The target is the 4'-phosphopantetheinyl transferase domain-containing protein from Kocuria, or possibly one domain of it.

Target sequence: MALARVAALAGWAESVRDCLDAEELARAAAFRHESDRRRFVVAHCVLRHELAARTGEAPGALRLGPPVPVRGPRAKPRLEDHALCFSLSHSGDLVLVATAEREVGVDVEHVQDPVAAEQVLALLHPAEIAALRALPAVDRAAAVTTVWARKESLLKALGSGLFRDPSVDEVGAGPVPGRPVPGWRILDLALPACPGAVREDVRAALTVRVPSDLL

Starting binder: MSEERRYMIYMLLILGEDGDAPWSDVNILELSDEEVREYYEMAEKWAKENPEQARLKLEKYIR

Structure prediction before any mutation:
């Protein structure tokens, strides 16, 4: 698993951008905003180097499979050899990459202001909503963000895209994630603080598929 | 809340998280179903006109 900052890796990513395939380069060129293009290039360069480290192949030799449809079901990214799955997430300047031999989902979220957090809260499982509303107001936005990161990591790992309603699965509002779907485990991620910088208030989660004999 | 309303709010939150959308400063929960649908249709048109920008915002939730 790799955590990267776009600003810190932009120069490196430009120096290695030849590792990107023709489709990735075409996507990069289609962005209207430089900040979006830079984040995409950094994320994909990091991804390819993480996969290269796991496979022993050169980053430019990896075949990531066809593009994932924006509005299609069952679009789980994987290497063409089917031995390695991956998940990408970003929030602001942060990029998070996970790789695994089984289905994996990762999500990173900055804690939002209270109004934005209430909108997210309204989309959650009824038991999560009740638990979060019972918290002191000062604690609620961060707790909502924790639940959201857990839920999005699960939805990504399942490969359901945007078709599975966030209210269906109870990932839990307590200190430990729930196990709402047999065969899957949700883990909270502690991300390192950047020394000397303004402290970022982020939450992250990872969902992994577990072998059935370990249930 | 209806499944349709939940889906539209979910899409609006995803596409508006960068603070640059007409609904980014709006408390969506206080909107009528018709007002939510109007914003959703606006977002859908924007996504069709800006497919890679929309894909970047959505990629976080599908990859």
């Amino acid at each position: 698993m790799a955590l990267a900052r776009v600003a810190a890796l932009a120069g490196w990513a430009e120096s290695v951008r030849d590792c990107l395939d023709a489709e990735e380069l075409a996507r990069a060129a289609a962005f209207r905003h430089e900040s979006d293009r830079r984040r995409f290039v950094v994320a994909h360069c990091v991804l390819r180097h993480e996969l290269a480290a796991r496979t022993g192949e050169a980053p430019g030799a990896l075949r990531l499979g066809p593009p994932v449809p924006v509005r299609g079901p069952r679009a789980k990214p994987r290497l063409e050899d089917h031995a390695l799955c991956f998940s990408l997430s970003h929030s602001g300047d942060l990029v998070l990459v996970a790789t695994a031999e089984r289905e994996v989902g990762v999500d990173v979220e900055h804690v939002q202001d209270p109004v934005a957090a209430e909108q997210v809260l309204a989309l959650l499982h009824p038991a999560e909503i009740a638990a979060l509303r019972a918290l002191p107001a000062v604690d609620r936005a961060a707790a909502v963000t924790t639940v959201w990161a857990r839920k999005e990591s699960l939805l990504k790992a399942l490969g359901s895209g945007l078709f599975r309603d966030p209210s269906v699965d109870e990932v839990g509002a307590g200190p430990v994630p729930g196990r709402p779907v047999p065969g899957w485990r949700i883990l909270d991620l502690a991300l390192p603080a950047c020394p000397g910088a303004v402290r970022e208030d982020v939450r992250a989660a990872l969902t992994v598929r577990v072998p059935s004999d370990l249930l | 809340m209806s499944e349709e309303r939940r889906y539209m709010i979910y899409m609006l939150l995803i596409l508006g998280e960068d603070g640059d959308a007409p609904w980014s400063d709006v408390n969506i929960l206080e909107l009528s179903d018709e007002e939510v649908r109007e914003y959703y249709e606006m977002a859908e048109k924007w996504a069709k006109e800006n497919p890679e920008q929309a894909r970047l915002k959505l990629e976080k939730y599908i990859r």

All structures and binding effects described here, however plausible, are computed predictions and were not measured.

## Round 1: R6N+N50E

The starting binder was the first template. Its R6, in helix 1, lay against target L123 and formed a salt bridge with target D165, while its loop residue N50 hydrogen-bonded to target R32. Variant R6N+N50E had far lower predicted affinity than the template. It could not be placed reliably on the target. Losing the salt bridge was a plausible cause, but this round did not separate the two changes.

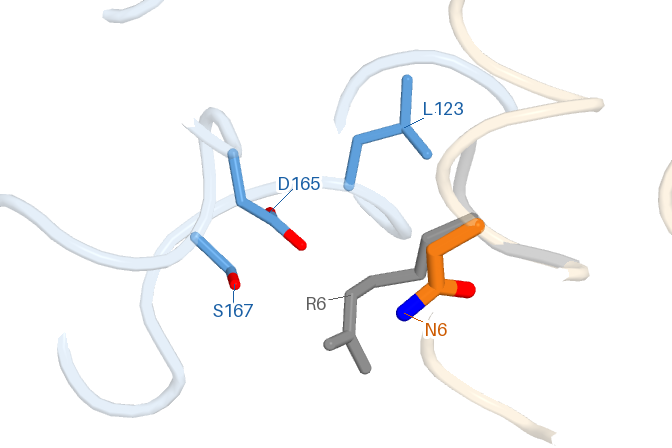
R6N near target L123, D165 and S167, with the old side chain in gray, the new one in orange and target residues in blue. Throughout, dashed lines are the polar contacts of just the one model drawn; the description keeps to bonds found in a majority of the models.

## Round 2: M11H

Binder M11, in helix 1, rested on target L162. Predicted binding, given M11H, stayed about level, and the template was retained. Histidine kept the L162 contact, suggesting that it did not require methionine.

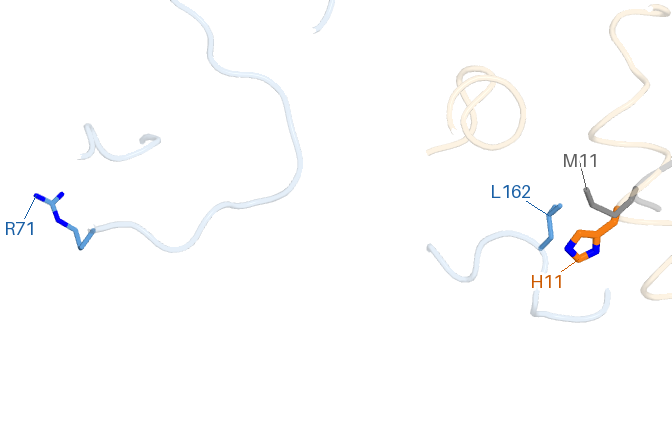
M11H beside target R71 and L162.

## Round 3: L56S

Binder L56, in helix 3, leaned against target F31. Introduced into the binder, L56S left the computed affinity roughly conserved and was not adopted. Serine still reached F31, although binder L58 and I62 lost touch with target V70. A large hydrophobic side chain seemed dispensable here.

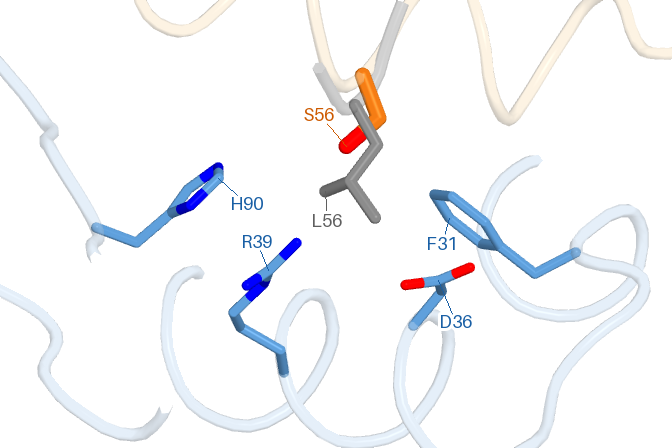
L56S among target F31, D36, R39 and H90.

## Round 4: L13M+Y61A

Binder L13, in helix 1, contacted target Q119 and V120, and binder Y61, in helix 3, contacted target E152. Variant L13M+Y61A fell far below the template in predicted affinity. No dependable binding arrangement emerged. Removing the aromatic ring may have left a gap, though the methionine could also have contributed.

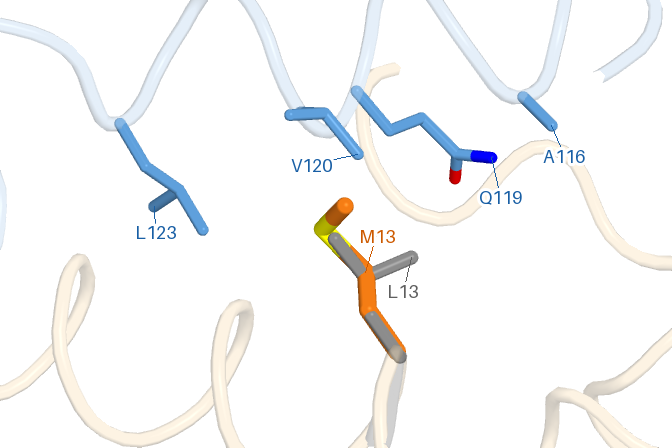
L13M near target A116, Q119, V120 and L123, with the variant superimposed on the template's pose.

## Round 5: E59K+R63E

Binder E59, in helix 3, formed a salt bridge with target R27. The binder's terminal R63 sat near that same positive charge, touched target P77 and made backbone hydrogen bonds to target S87 and L88. With E59K+R63E, modelled binding dropped.

The binder shifted, with K59 pairing with target E109 and the E63 backbone bonding to target H44. These interactions apparently did not make up for the original ones, though neither charge reversal could be blamed alone.

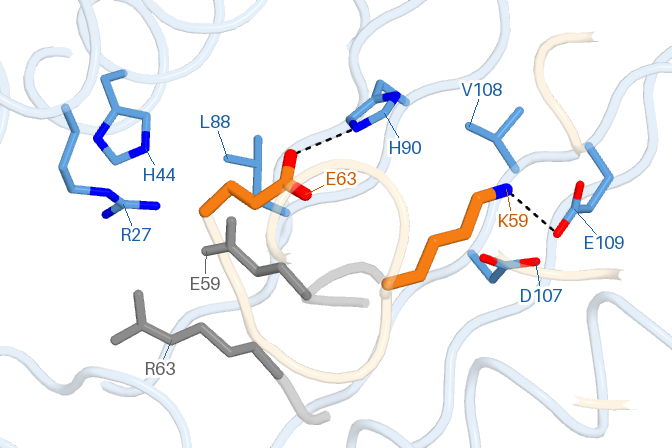
E59K+R63E near target R27, H44, L88 and E109, with the old binder superimposed on the new pose.

## Round 6: L58M+R63F

Binder L58, in helix 3, touched target V70, and binder R63 lay on target P77, near the positive charge of R27. Introduced together, L58M+R63F improved the predicted affinity, and this variant became the template.

M58 contacted target L162. F63 nestled among target H44, P77 and L88, kept the backbone bonds to S87 and L88, and added one to K76. The ring probably suited this partly nonpolar pocket while removing repulsion from R27, but its contribution was not isolated from that of M58.

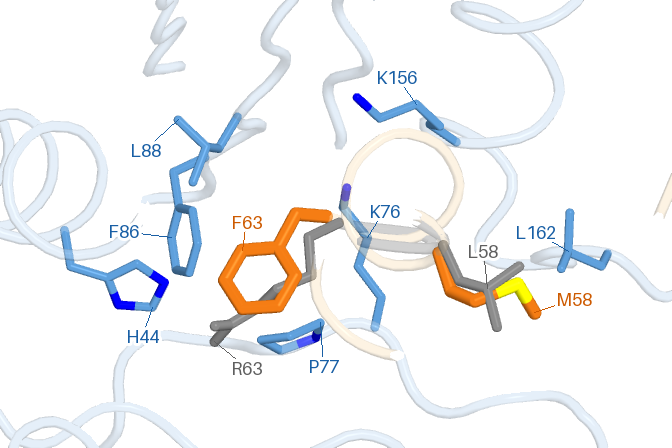
L58M+R63F with target H44, K76, P77, L88 and L162.

## Round 7: Y10V

Binder Y10, in helix 1, was surrounded by target L123, W148, L162 and P166 and hydrogen-bonded to target E152. Variant Y10V showed much lower computed affinity than the template. Valine reached only L123 and P166. It was presumably too short to fill the hydrophobic pocket, and it had no hydroxyl to offer E152.

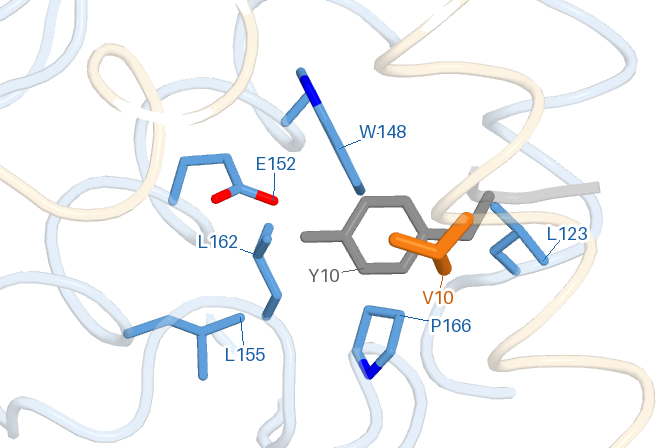
Y10V amid target L123, W148, E152, L162 and P166.

## Round 8: E59L

Binder E59, in helix 3, was still paired with target R27. Given E59L, predicted binding dropped steeply. Leucine settled against target L88 and H90, the salt bridge disappeared, and binder K60 lost its hydrogen bond to the H90 backbone. Nonpolar contact seemed a poor substitute for the charge pair, which had also been lost in round 5.

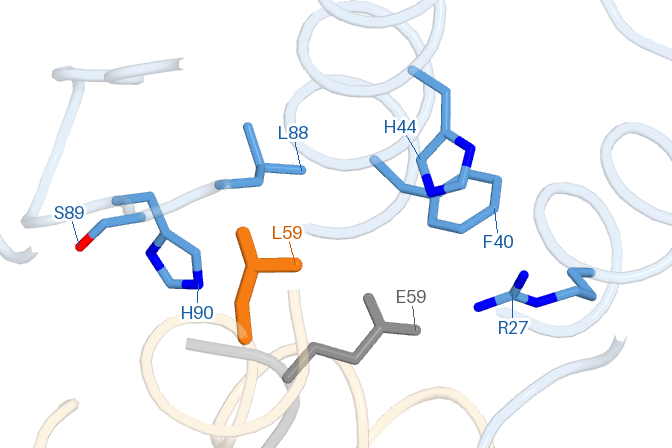
E59L near target R27, F40, L88 and H90.

## Round 9: E49D

Binder E49, in helix 2, only grazed target R32. Placed in the template, E49D left the expected affinity about the same and was not carried forward. Aspartate made no lasting contact with the target, so this peripheral position probably contributed little with either acid.

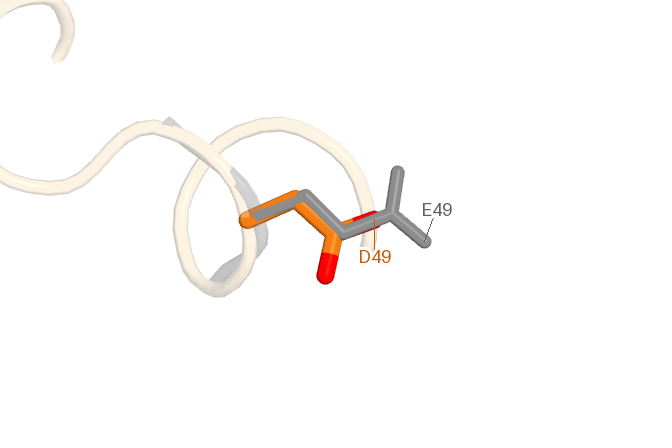
E49D, with no target residue near enough to be shown.

## Round 10: Y61Q

In this template, Y61 of helix 3 lay against target W148, E152 and L162. Variant Y61Q had lower predicted affinity. Glutamine retained only the L162 contact, and binder K60 lost a hydrogen bond to the backbone of target V108. The broad ring appeared to cover this surface better than a slimmer side chain, consistent with round 4.

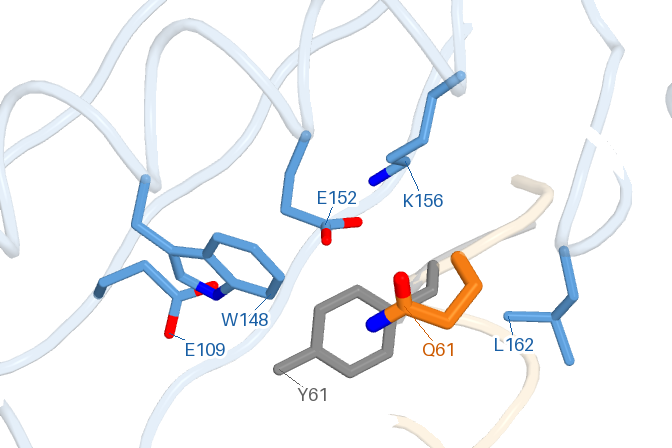
Y61Q facing target E109, W148, E152, K156 and L162.

## Round 11: N27H+I62K

Binder N27, in a loop, touched target V115, and binder I62, in helix 3, touched target V68. With N27H+I62K, computed binding fell sharply. The variant's position on the target was too uncertain to assign contacts. Putting a charge against a nonpolar patch may have been costly, but an effect of the histidine could not be excluded.

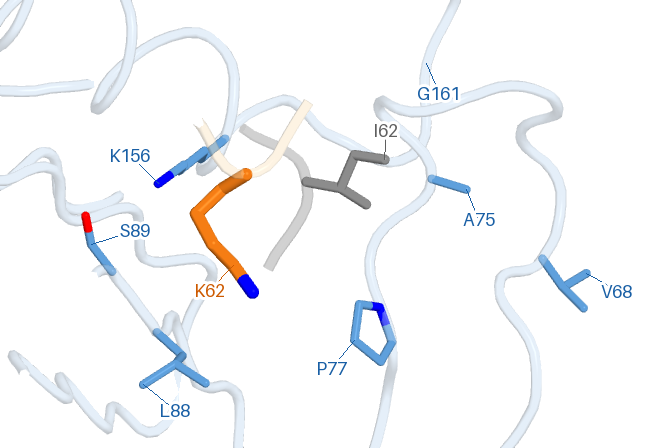
I62K near target V68, A75, P77, K156 and G161.

## Round 12: V26S

Binder V26, a loop residue, made only glancing contact with target Q119. Introducing V26S compromised the predicted affinity. Serine brushed Q119 just as lightly, so local contacts did not explain the result. Binder Q53, L56 and K60 lost interactions elsewhere, which might mean that valine helped maintain the binder's shape.

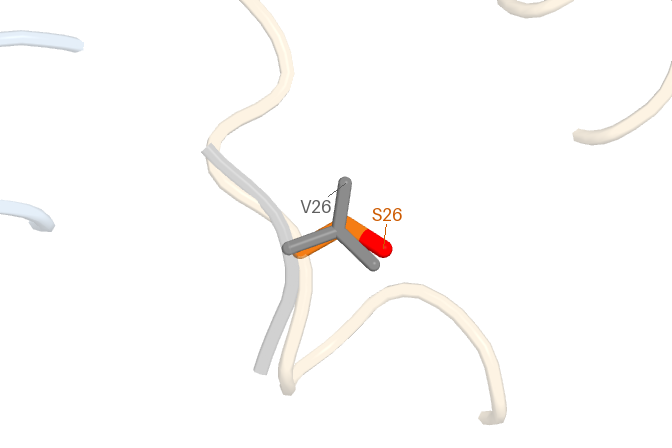
V26S, with no target residue close enough to appear.

## Round 13: M11V

Binder M11, in helix 1, still rested on target L162. Variant M11V was similar to the template in modelled affinity and was not adopted. Valine scarcely reached L162, while binder Y10 gained contact with target E152. Together with M11H, this suggested a tolerant position.

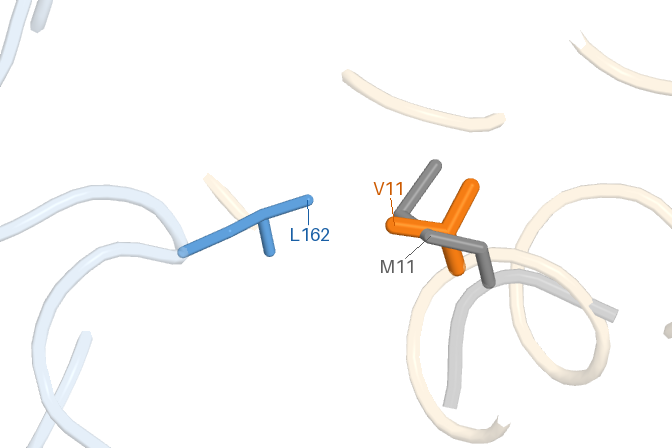
M11V next to target L162.

## Round 14: Q53E+K60E

In binder helix 3, Q53 contacted target F31 and R32. Binder K60 formed a salt bridge with target E109 and hydrogen-bonded to the backbones of target H90 and V108. Predicted binding, given Q53E+K60E, held roughly level, and the template stayed as it was.

E53 kept its neighbors and bonded to the R32 backbone, while E60 hydrogen-bonded to target S89 and H90. These bonds may have offset the lost salt bridge and the new acids' proximity to target D36 and D107.

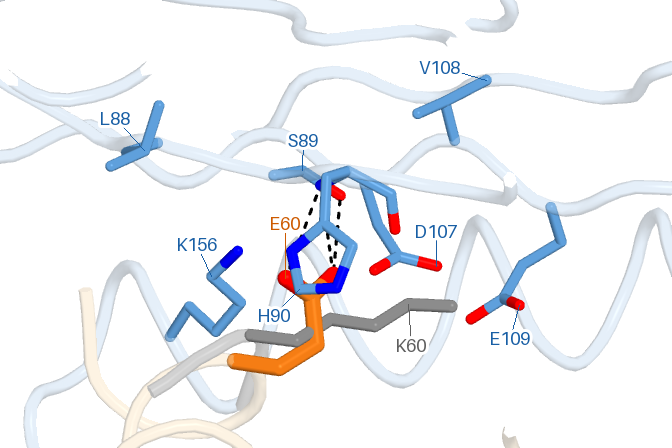
K60E among target S89, H90, D107, V108 and E109.

## Round 15: R6M

Binder R6, in helix 1, touched target L123 and paired with target D165. Introduced alone, R6M severely compromised the computed affinity. Methionine preserved the L123 contact but could not form the salt bridge, and no other contacts changed. This pointed to the charge as the important feature, in agreement with round 1.

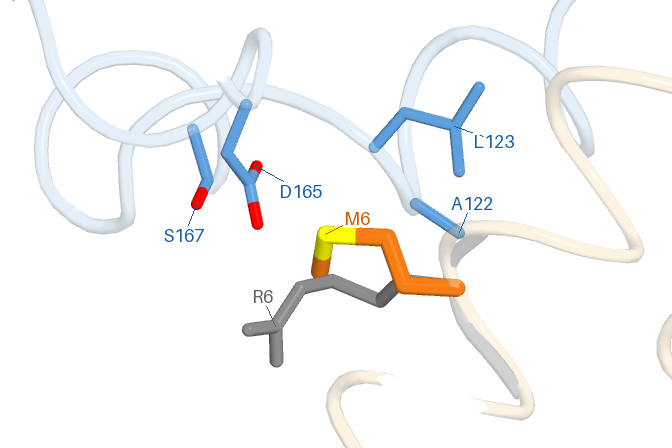
R6M beside target A122, L123, D165 and S167.

## Round 16: M1V+Y10I

The binder's N-terminal M1 lay on target A122, and its Y10 filled the pocket beside target W148 and E152. Variant M1V+Y10I had far lower predicted affinity than the template. V1 made no persistent contact, and I10 touched only target L123 and P166. The resemblance to Y10V made loss of the tyrosine the likelier cause, although M1V was never tested alone.

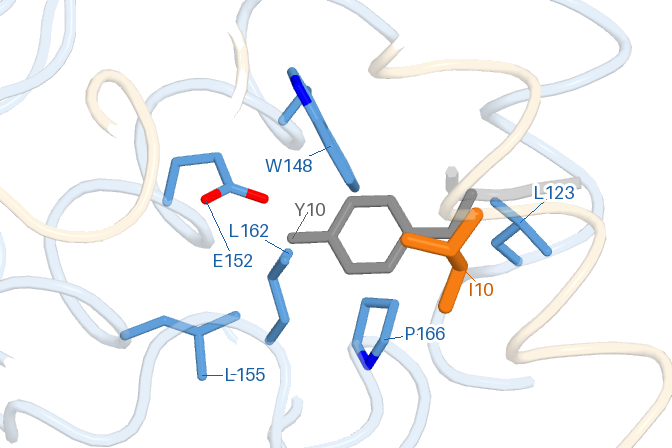
Y10I amid target L123, W148, E152, L162 and P166.

## Round 17: I28F

Binder I28, in a loop, rested against target Q119 and hydrogen-bonded to it through the backbone. Given I28F, predicted binding rose, and the change joined L58M+R63F in the template.

F28 kept the backbone bond but no longer packed against Q119, while the backbone of binder V26 gained a bond to that residue. The ring may have acted indirectly by settling the loop, since its own target contacts did not explain the gain.

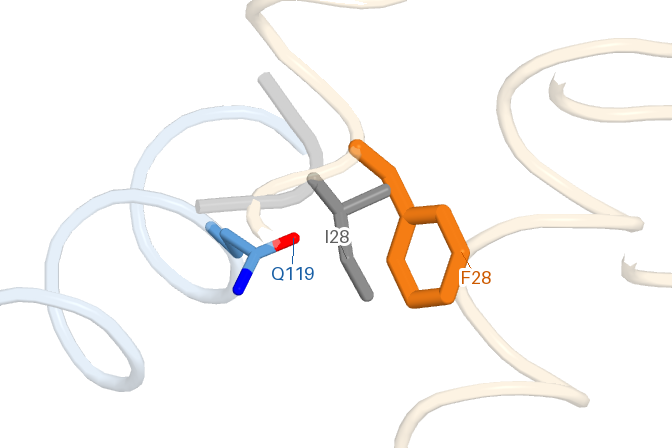
I28F alongside target Q119.

## Round 18: K48E

Binder K48, in helix 2, had no sustained contact with the target. Introduced into the binder, K48E improved the predicted affinity and was kept. Glutamate lay against target R71 and formed a salt bridge with it, and binder R55 gained contacts with target V68 and V70. Reversing the charge probably helped the binder engage this target loop.

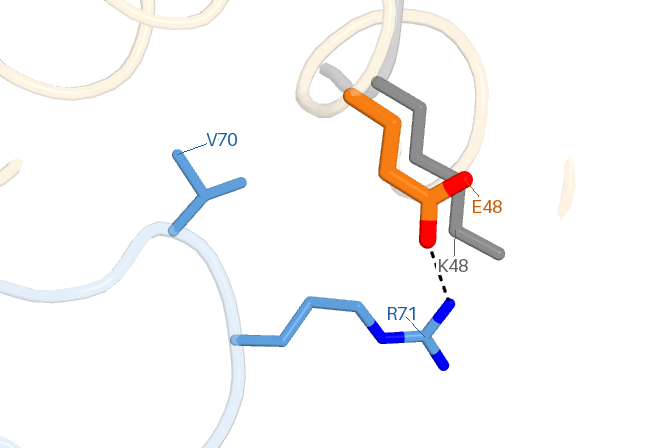
K48E near target V70 and R71.

## The resulting design

The best design overall carried I28F+K48E+L58M+R63F. It was predicted to bind far better than the starting binder, and its interface was modelled with confidence.

Final binder: MSEERRYMIYMLLILGEDGDAPWSDVNFLELSDEEVREYYEMAEKWAEENPEQARLKMEKYIF

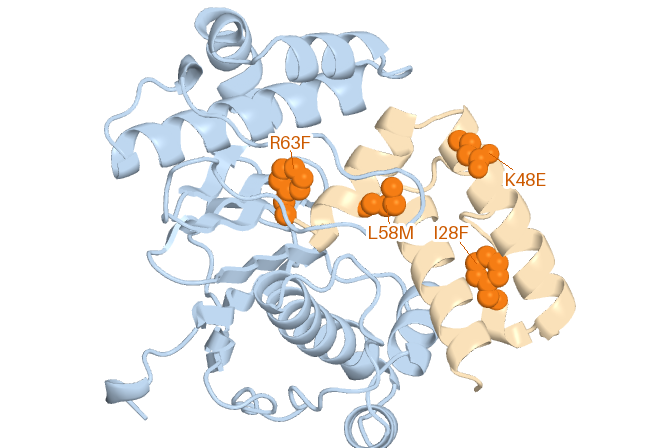
The final complex, with the target in pale blue, the binder in pale orange and side chains that differ from the start as orange spheres.

## What the target wants from a binder

In binder helix 1, the predictions favored arginine at position 6 to pair with target D165, and tyrosine at 10 to fill the pocket of target L123, W148, L162 and P166 while bonding to E152. In helix 3, they favored glutamate at 59 opposite target R27 and tyrosine at 61 against target E152. Methionine at 58 and phenylalanine at 63 were favored as a pair, with the ring beside target P77 and L88 and the binder's terminal backbone bonded to the target strand at S87 and L88.

Elsewhere, the models preferred an acid at binder position 48, facing target R71. They also preferred valine at 26 and phenylalanine at 28, perhaps to shape the loop whose backbone met target Q119. Binder positions 11, 49 and 56 tolerated the changes tried, as did 53 and 60 when changed together.

The predictions argued against removing the binder's charges at 6 or 59, shrinking its aromatic residues at 10 or 61, and putting serine at 26. Lysine at 62 was also suspect, though it was tried only alongside N27H. Where the binder held a salt bridge to target D165 or R27, nonpolar contact alone did not preserve predicted binding.